# Editing a minibinder against a YdhG-like protein

The target is a YdhG-like domain-containing protein from Lacticaseibacillus: MGSLAEWYQRIPTPDDLTRVESLFANMQAQFPQLKLEFKWNQPMFTDHGTFIMGFNPSKKHLAVAIEPQTMTRFIPQIDKAGYDHSQIIRFPWHKPLDEQLIHDLIAYTIDQKKDATTFWQR

The starting binder has 70 residues: MSIKKMFYKLANFLVKLLKKLGDVNTAQIAAILYLIIDGSDDPEEILKSMIEFVKDVIEDIKKRKKKKKQ

Here is the predicted structure of the unmutated complex.
Amino acid sequence: MGSLAEWYQRIPTPDDLTRVESLFANMQAQFPQLKLEFKWNQPMFTDHGTFIMGFNPSKKHLAVAIEPQTMTRFIPQIDKAGYDHSQIIRFPWHKPLDEQLIHDLIAYTIDQKKDATTFWQR
Amino acid sequence: MSIKKMFYKLANFLVKLLKKLGDVNTAQIAAILYLIIDGSDDPEEILKSMIEFVKDVIEDIKKRKKKKKQ
């Protein structure tokens, strides 16, 4: 399996990389309980051993995986932002990265999983 | 048919199989598999990551069944 350093090399442009690095730094500053883990060849935020949010880049977007319950709760906001969503949310590199939406997704998931004892939502 | 489309079909099939093995959140499993597929253009990398993930899900199913019997 690769490393986080190798993963960053998959991000298309230096500007895109800067946005992702800033996103990770800002979320960890705002949520000190988050850990940035590297599993299944991709980074993810966890909180007390539970899955919060996962990330992978492609040529045209940053893909984000979140809990199904969080996805359902935030469909109106995701739709308003114009992001494609199905099993994952796709944040196009050509649009601004909506860090407030990502913050709100993380906050909701942390709260929903505050009593969780397993990595996966049941 | 593209390689990615083939992997998405494989992911959907794997979700169904894992559901038969144990009580899993199929939407969550699908989301992680989709993330793995979407984030790479290298089929070998995709497959290795999907295998590792499926193994971890199976181990979680086994652990939960063991705790349920206690």

The binder meets the site with its second and third helices and the neighbouring loops. Helix 2 lies across the target's strands, around Gly54 to Asn56 and Ala63 to Ala65, while helix 3 faces the target's loop residues Trp40 and Trp120. The target's Arg10, His61, Glu67 and Arg90 offer polar contacts.

All structures and binding changes here are computational predictions, not experimental observations. Each step edits the binder and compares the result with the reference, the best design up to that point.

## Step 1: leucine 35 to phenylalanine, phenylalanine 53 to tyrosine, aspartate 60 to isoleucine

This combination is likely a large setback, and the starting design remains the reference. The variant cannot be placed reliably, so its contacts are unknown. In the reference, binder Leu35 nestles against the target's strands, and binder Phe53 and Asp60 lean on target Trp120. A ring may be too bulky at 35, but that edit is not isolated.

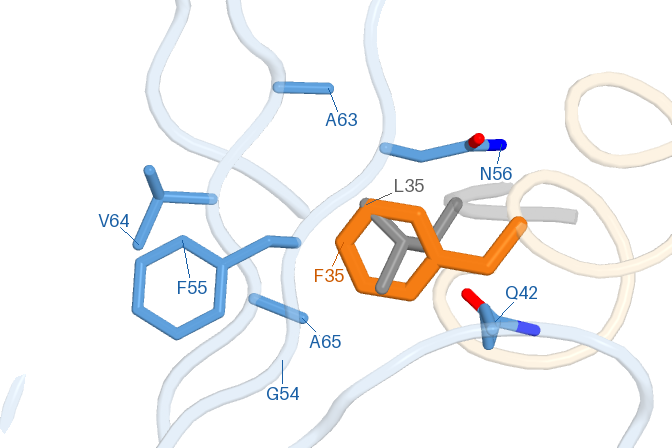
Leucine 35 to phenylalanine near target Asn56 and Ala63, with the old side chain gray, the new one orange and target residues blue. Only one of the repeated predictions is pictured each time, with dashes for its possible hydrogen bonds; the text follows the consensus of the predictions, so the two can differ.

## Step 2: isoleucine 29 to valine

With this edit in place, the target is predicted to be engaged about as well as by the reference, which stays. Neither side chain at this helix 2 position makes lasting contact with the target, which may be why losing one carbon matters little.

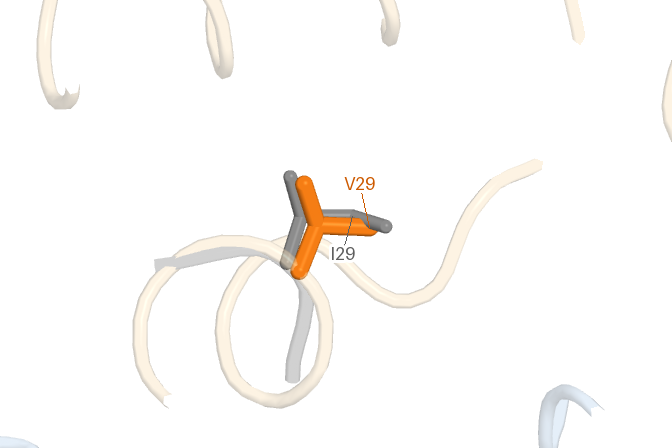
Isoleucine 29 to valine, with no target residue near enough to draw.

## Step 3: asparagine 25 to aspartate, alanine 30 to arginine, isoleucine 36 to asparagine

The variant is predicted to associate less readily than the reference and is dropped. In the loop before helix 2, binder Asp25 brings a negative charge close to target Glu67, a plausible source of repulsion. Binder Arg30 rests on target Gln87 as alanine did, and position 36 still only grazes the target.

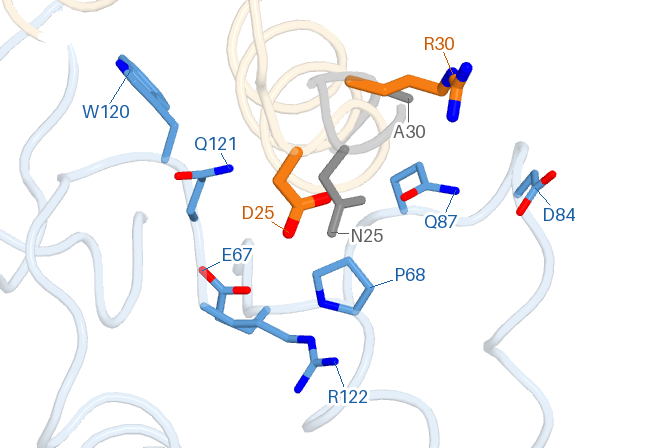
Asparagine 25 to aspartate and alanine 30 to arginine, near target Glu67, Pro68 and Gln87.

## Step 4: glutamine 28 to asparagine, leucine 35 to valine, serine 40 to asparagine

For this variant, predicted affinity declines, so the reference stands. Binder Val35 keeps the backbone hydrogen bond to target Asn56 but no longer packs against the target's Gln42, Gly54 and Phe55. Binder Asn28 still bonds to target Glu67 but loses target Gln121, and binder Asn40 adds only glancing contacts. The two shortened side chains probably leave the interface less well filled.

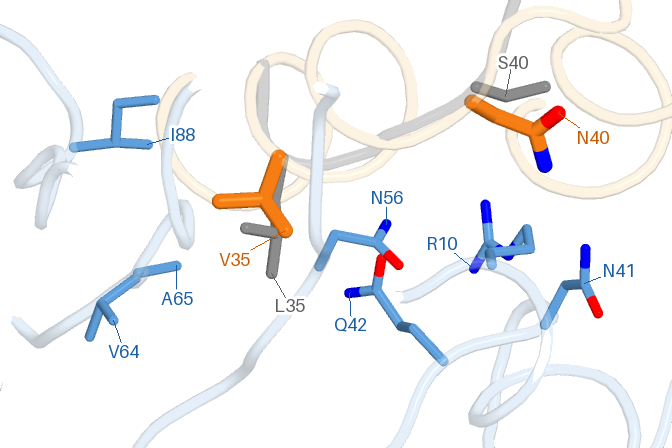
Leucine 35 to valine and serine 40 to asparagine, near target Arg10, Asn56 and Val64.

## Step 5: tyrosine 34 to phenylalanine, leucine 35 to methionine, arginine 64 to lysine

Compared with the reference, these edits produce looser predicted binding and are not kept. Binder Phe34 stays against target Gln87, and binder Met35 retains leucine's contacts and adds target Ile88. In helix 3, binder Lys64 gives up arginine's contact with the like-charged target Arg122, and binder Asp60 leaves target Trp120. Those lost contacts may be the cost.

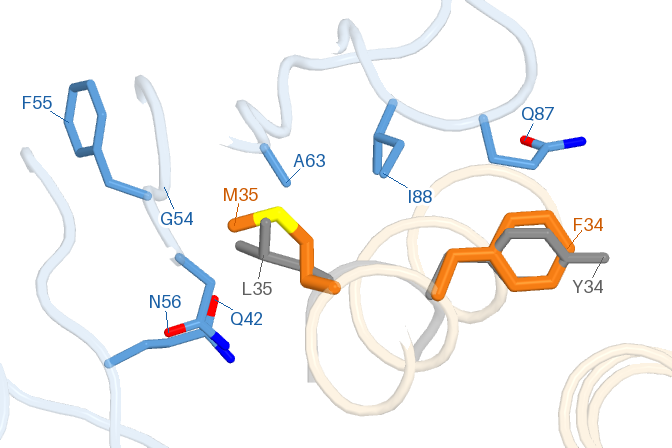
Leucine 35 to methionine and tyrosine 34 to phenylalanine, near target Asn56, Gln87 and Ile88.

## Step 6: glutamine 28 to leucine, isoleucine 29 to valine, alanine 30 to leucine

This set is likely an improvement, and it becomes the reference. Binder Leu28 gives up glutamine's hydrogen bonds and lies against the target's Phe51, Glu67 and Trp120, a largely aromatic patch that should suit a nonpolar side chain. Binder Asn25 takes over the bond to target Glu67. Binder Leu30 keeps the contact with target Gln87, and binder Val29, neutral alone in step 2, brushes target Trp120. No single edit can be credited.

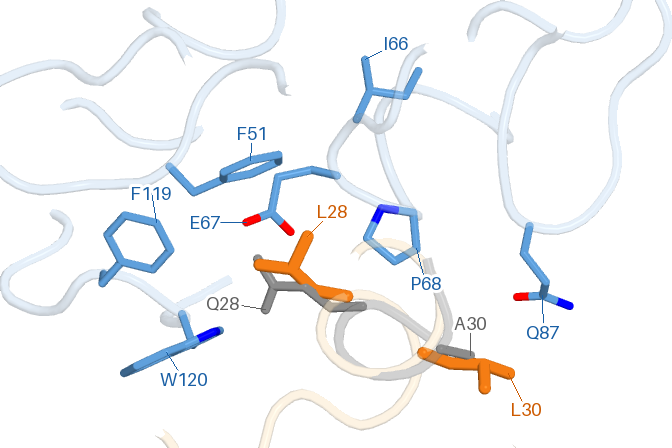
Glutamine 28 to leucine and alanine 30 to leucine, near target Phe51, Gln87 and Trp120.

## Step 7: isoleucine 36 to threonine, glycine 39 to isoleucine, aspartate 56 to isoleucine

With these edits in place, the target is predicted to be engaged far worse than by the reference. They are discarded, and no dependable complex shows why. In the reference, binder Ile36 is peripheral, the backbone of binder Gly39 hydrogen bonds to target Arg10, and binder Asp56 bonds to target Trp40. Isoleucine may strain the loop at 39, and its side chain cannot hydrogen bond at 56.

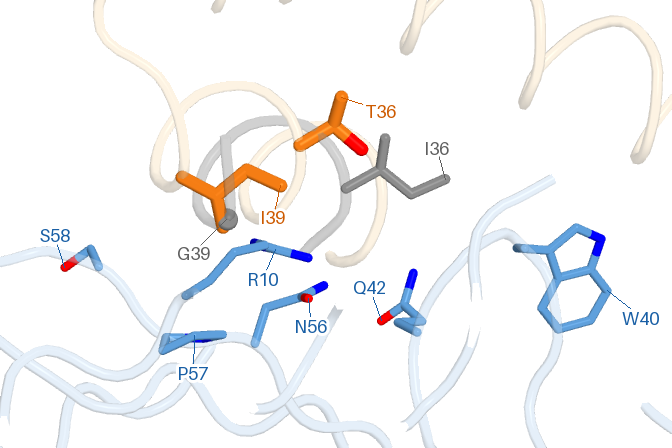
Glycine 39 to isoleucine and isoleucine 36 to threonine, near target Arg10, Trp40 and Asn56.

## Step 8: tyrosine 34 to arginine, glutamate 52 to aspartate, valine 57 to alanine

This variant is expected to associate less readily than the reference and is set aside. Binder Arg34 gains a hydrogen bond to target Gln87 but puts positive charge near target Arg90, while binder Asp38 loses target His61. In helix 3, the shorter Asp52 hardly reaches the target's Met1 and Trp40, and Ala57 only skims target Trp120. Repulsion and thinner packing could both contribute.

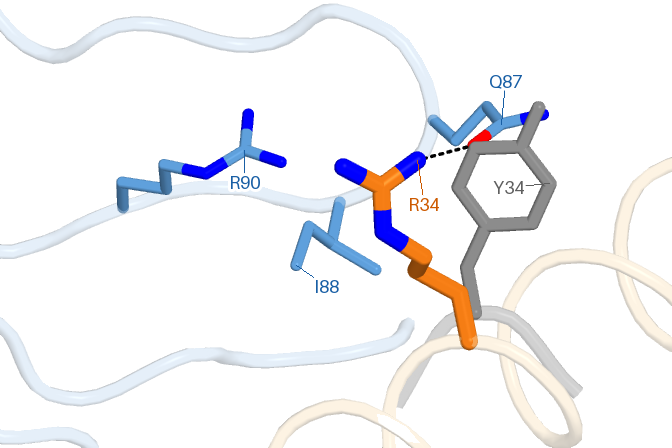
Tyrosine 34 to arginine, near target Gln87, Ile88 and Arg90.

## Step 9: serine 49 to asparagine

For this variant, computed affinity holds roughly steady, and the reference is unchanged. Both small polar side chains make only light contact from helix 3 with the target's Trp40 and Asn41, so there seems little to gain or lose.

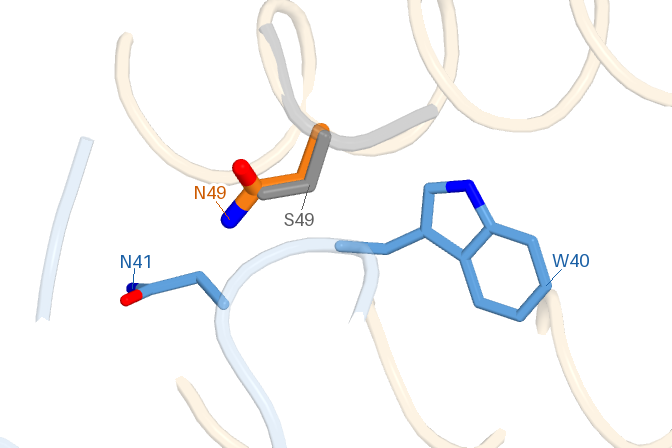
Serine 49 to asparagine, beside target Trp40 and Asn41.

## Step 10: leucine 30 to histidine, leucine 35 to serine, isoleucine 36 to glutamate

Compared with the reference, these edits produce much looser predicted binding and are dropped. Binder Ser35 loses nearly all of leucine's packing and its backbone bond to target Asn56. Binder His30 leaves target Gln87, binder Glu36 makes scant contact, and binder Ile32 slips off target Phe51. Making three nonpolar residues polar probably strips helix 2 of much of its hold.

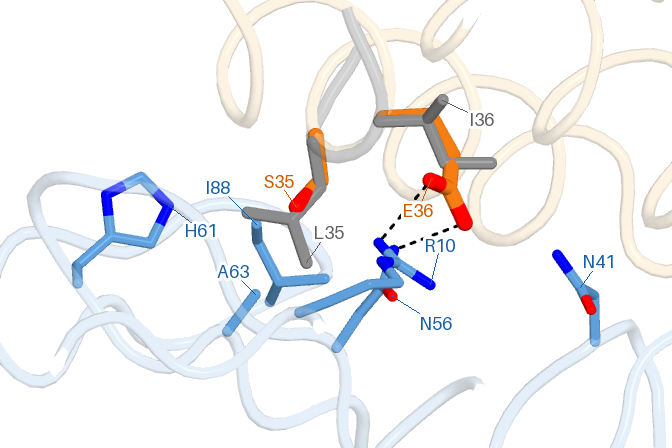
Leucine 35 to serine and isoleucine 36 to glutamate near target Asn56 and Ala63, with the old binder laid onto the new pose.

## Step 11: tyrosine 34 to phenylalanine, leucine 35 to methionine, phenylalanine 53 to leucine

This combination is likely a wash and is not adopted. Binder Phe34 still meets target Gln87, binder Met35 keeps most of leucine's contacts, and binder Leu53 touches both target tryptophans as phenylalanine did. Binder Ile32 gains target Phe119, while binder Glu52 and Asp56 lose contacts with target Trp40. The edits at 34 and 35 also appeared in step 5, so their effect may depend on the surrounding sequence.

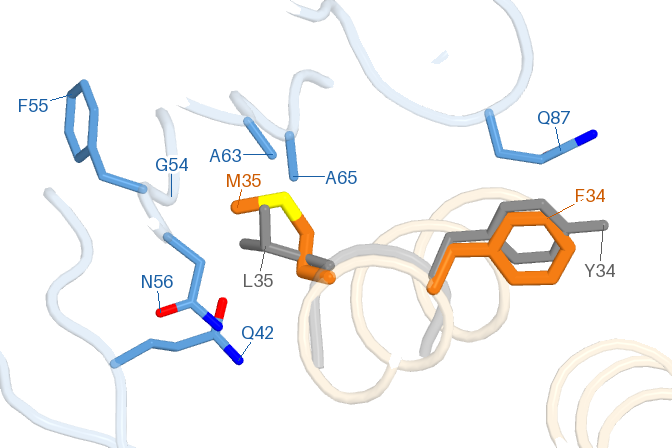
Leucine 35 to methionine and tyrosine 34 to phenylalanine, near target Phe55, Asn56 and Gln87.

## Step 12: glutamate 52 to phenylalanine

With this edit in place, the target is predicted to be engaged worse than by the reference, which stays. Binder Glu52 lies against the target's Met1 and Trp40, whereas the ring loses the first and only grazes the second. A long, flexible side chain seems to fit this spot better than a rigid aromatic one.

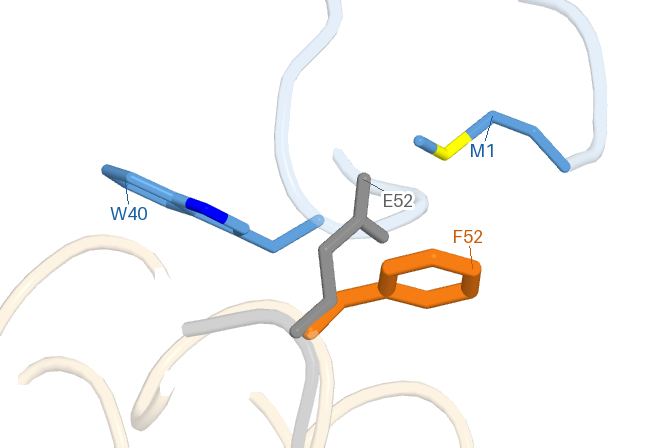
Glutamate 52 to phenylalanine, beside target Met1 and Trp40.

## Step 13: leucine 28 to tyrosine, serine 49 to isoleucine, glutamate 52 to methionine

The variant is predicted to associate far less readily than the reference and is discarded. Binder Tyr28 shifts from the target's Phe51 and Glu67 toward Pro68 and Gln121, and binder Asn25 loses its bond to Glu67. Binder Ile49 adds packing against target Trp40 and Asn41, and binder Met52 keeps glutamate's contacts. A poorly fitting ring at 28 is a plausible cause, though it is not tested alone.

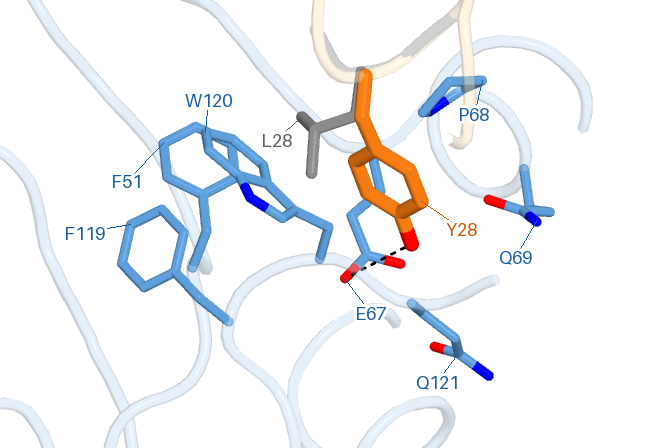
Leucine 28 to tyrosine, near target Phe51, Glu67, Pro68 and Trp120.

## Step 14: alanine 27 to glycine

For this variant, predicted affinity improves, making it the new reference. Binder Ala27, early in helix 2, presses against target Pro68, while glycine only brushes Pro68 and target Gln87. The contacts do not explain the gain, although removing the methyl group might relieve crowding.

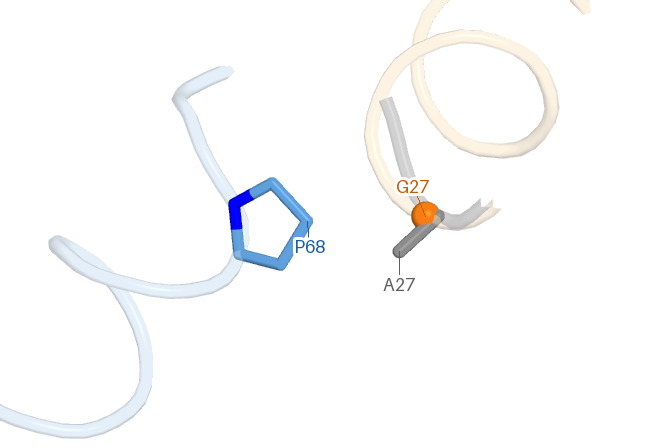
Alanine 27 to glycine, beside target Pro68.

## Step 15: leucine 35 to tryptophan, phenylalanine 53 to tryptophan, aspartate 60 to tryptophan

Compared with the reference, these edits produce much looser predicted binding and are not kept. As in step 1, which changed the same positions, no trustworthy placement emerges. Three large rings may overcrowd the binder's contacts with the target's strands and tryptophans.

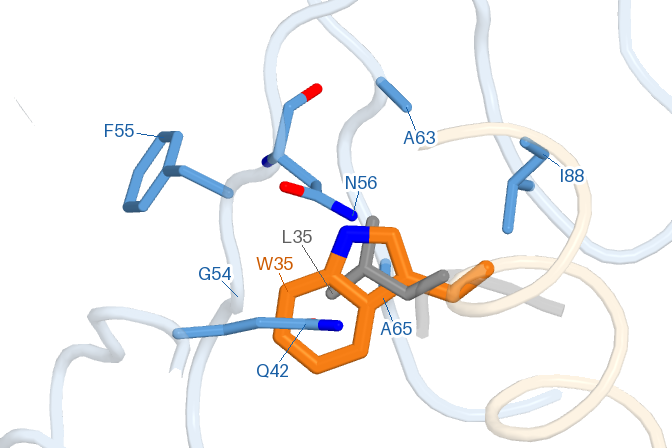
Leucine 35 to tryptophan, near target Gly54, Asn56, Ala63 and Ile88.

## Step 16: isoleucine 37 to valine

This edit is likely a wash, and the reference stands. Position 37 in helix 2 has no persistent contact with the target before or after, so the small trim presumably leaves the interface alone.

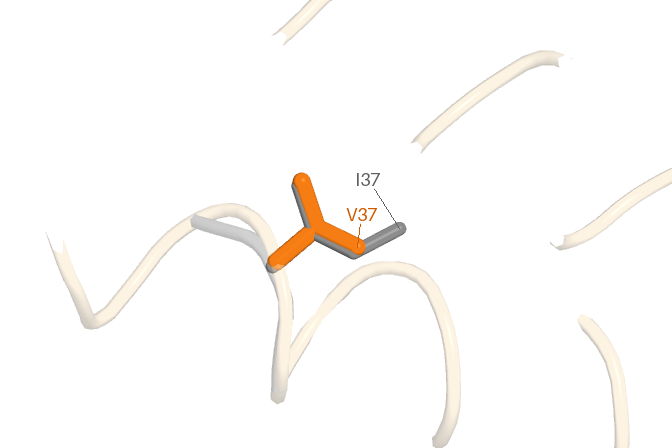
Isoleucine 37 to valine, with no target residue within drawing range.

## Step 17: leucine 28 to alanine, alanine 31 to methionine, phenylalanine 53 to asparagine

With these edits in place, the target is predicted to be engaged far worse than by the reference, so they are dropped. Binder Ala28 keeps only target Trp120, and binder Asn53 only target Trp40. Binder Met31 reaches the target's Phe51, Ala65, Ile66 and Trp120, which alanine at most skimmed, but binder Asn25 loses its bonds to Glu67 and Trp120. Methionine may disturb the fit, or simply fail to offset the lost nonpolar contacts.

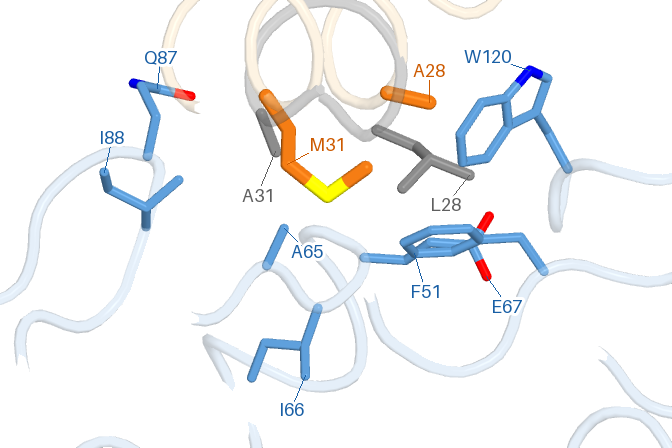
Alanine 31 to methionine and leucine 28 to alanine, near target Phe51, Ala65 and Trp120.

## Step 18: serine 40 to aspartate, serine 49 to asparagine, phenylalanine 53 to valine

This variant is predicted to associate more readily than the reference and replaces it. In the binder's loop, Asp40 now meets target Ser58 and hydrogen bonds to the backbone of target Lys59. Its neighbour Asp41 gains a salt bridge with target Arg10, while binder Gly39 loses its bond to that arginine. Binder Val53 still contacts both target tryptophans, and binder Asn49, neutral alone in step 9, settles against target Trp40. An acidic loop should suit this basic edge, but the edits share the credit.

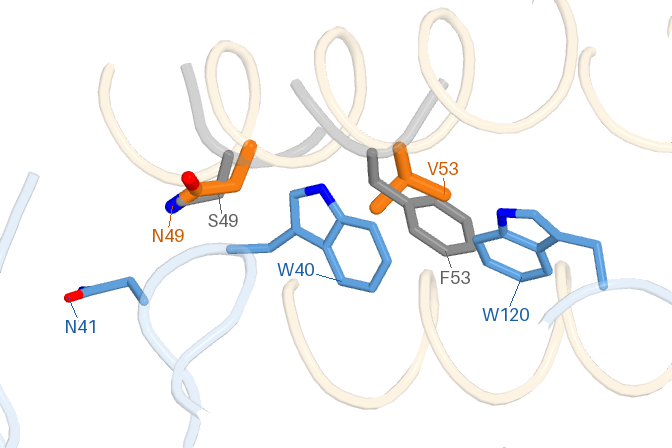
Phenylalanine 53 to valine and serine 49 to asparagine, near target Trp40, Asn41 and Trp120.

## The resulting design

The best design overall carries the edits of steps 6, 14 and 18: MSIKKMFYKLANFLVKLLKKLGDVNTGLVLAILYLIIDGDDDPEEILKNMIEVVKDVIEDIKKRKKKKKQ

It is predicted to bind far better than the starting design, with a confidently modelled interface.

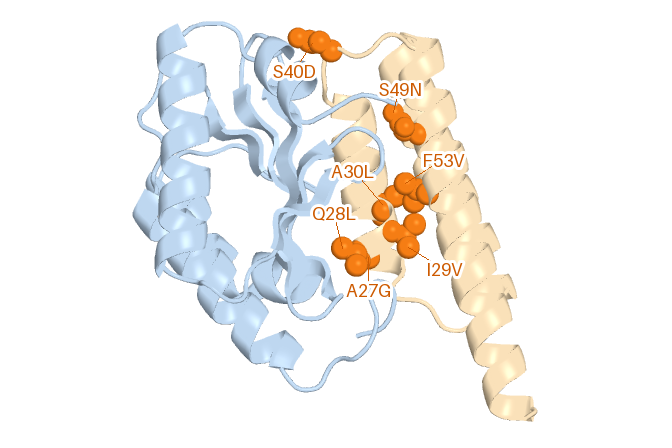
The whole final complex, with the target pale blue, the binder pale orange and side chains that differ from the start as orange spheres.

## What this target wants from a binder

The predictions favor a core of medium-sized nonpolar side chains. Binder Leu35 covers the target's strands, with methionine tolerated in one setting. Binder Leu28 and Ile32 meet target Phe51 and Trp120, binder Val53 contacts target Trp40 and Trp120, and binder Val29 and Val57 add to the packing around Trp120. Binder Leu30 and Tyr34 rest on target Gln87, and glycine is preferred to alanine at 27.

Around that core, the predictions favor matched polar groups: binder Asn25 for target Glu67, binder Asp38 for target His61 and Arg90, and binder Asp40 and Asp41 for the target's Lys59 backbone and Arg10.

They disfavor phenylalanine at binder position 52. On the weaker evidence of combined edits, they also argue against aromatic or shortened side chains at 28 and 35, a polar residue at 53, negative charge near target Glu67 and positive charge near target Arg90.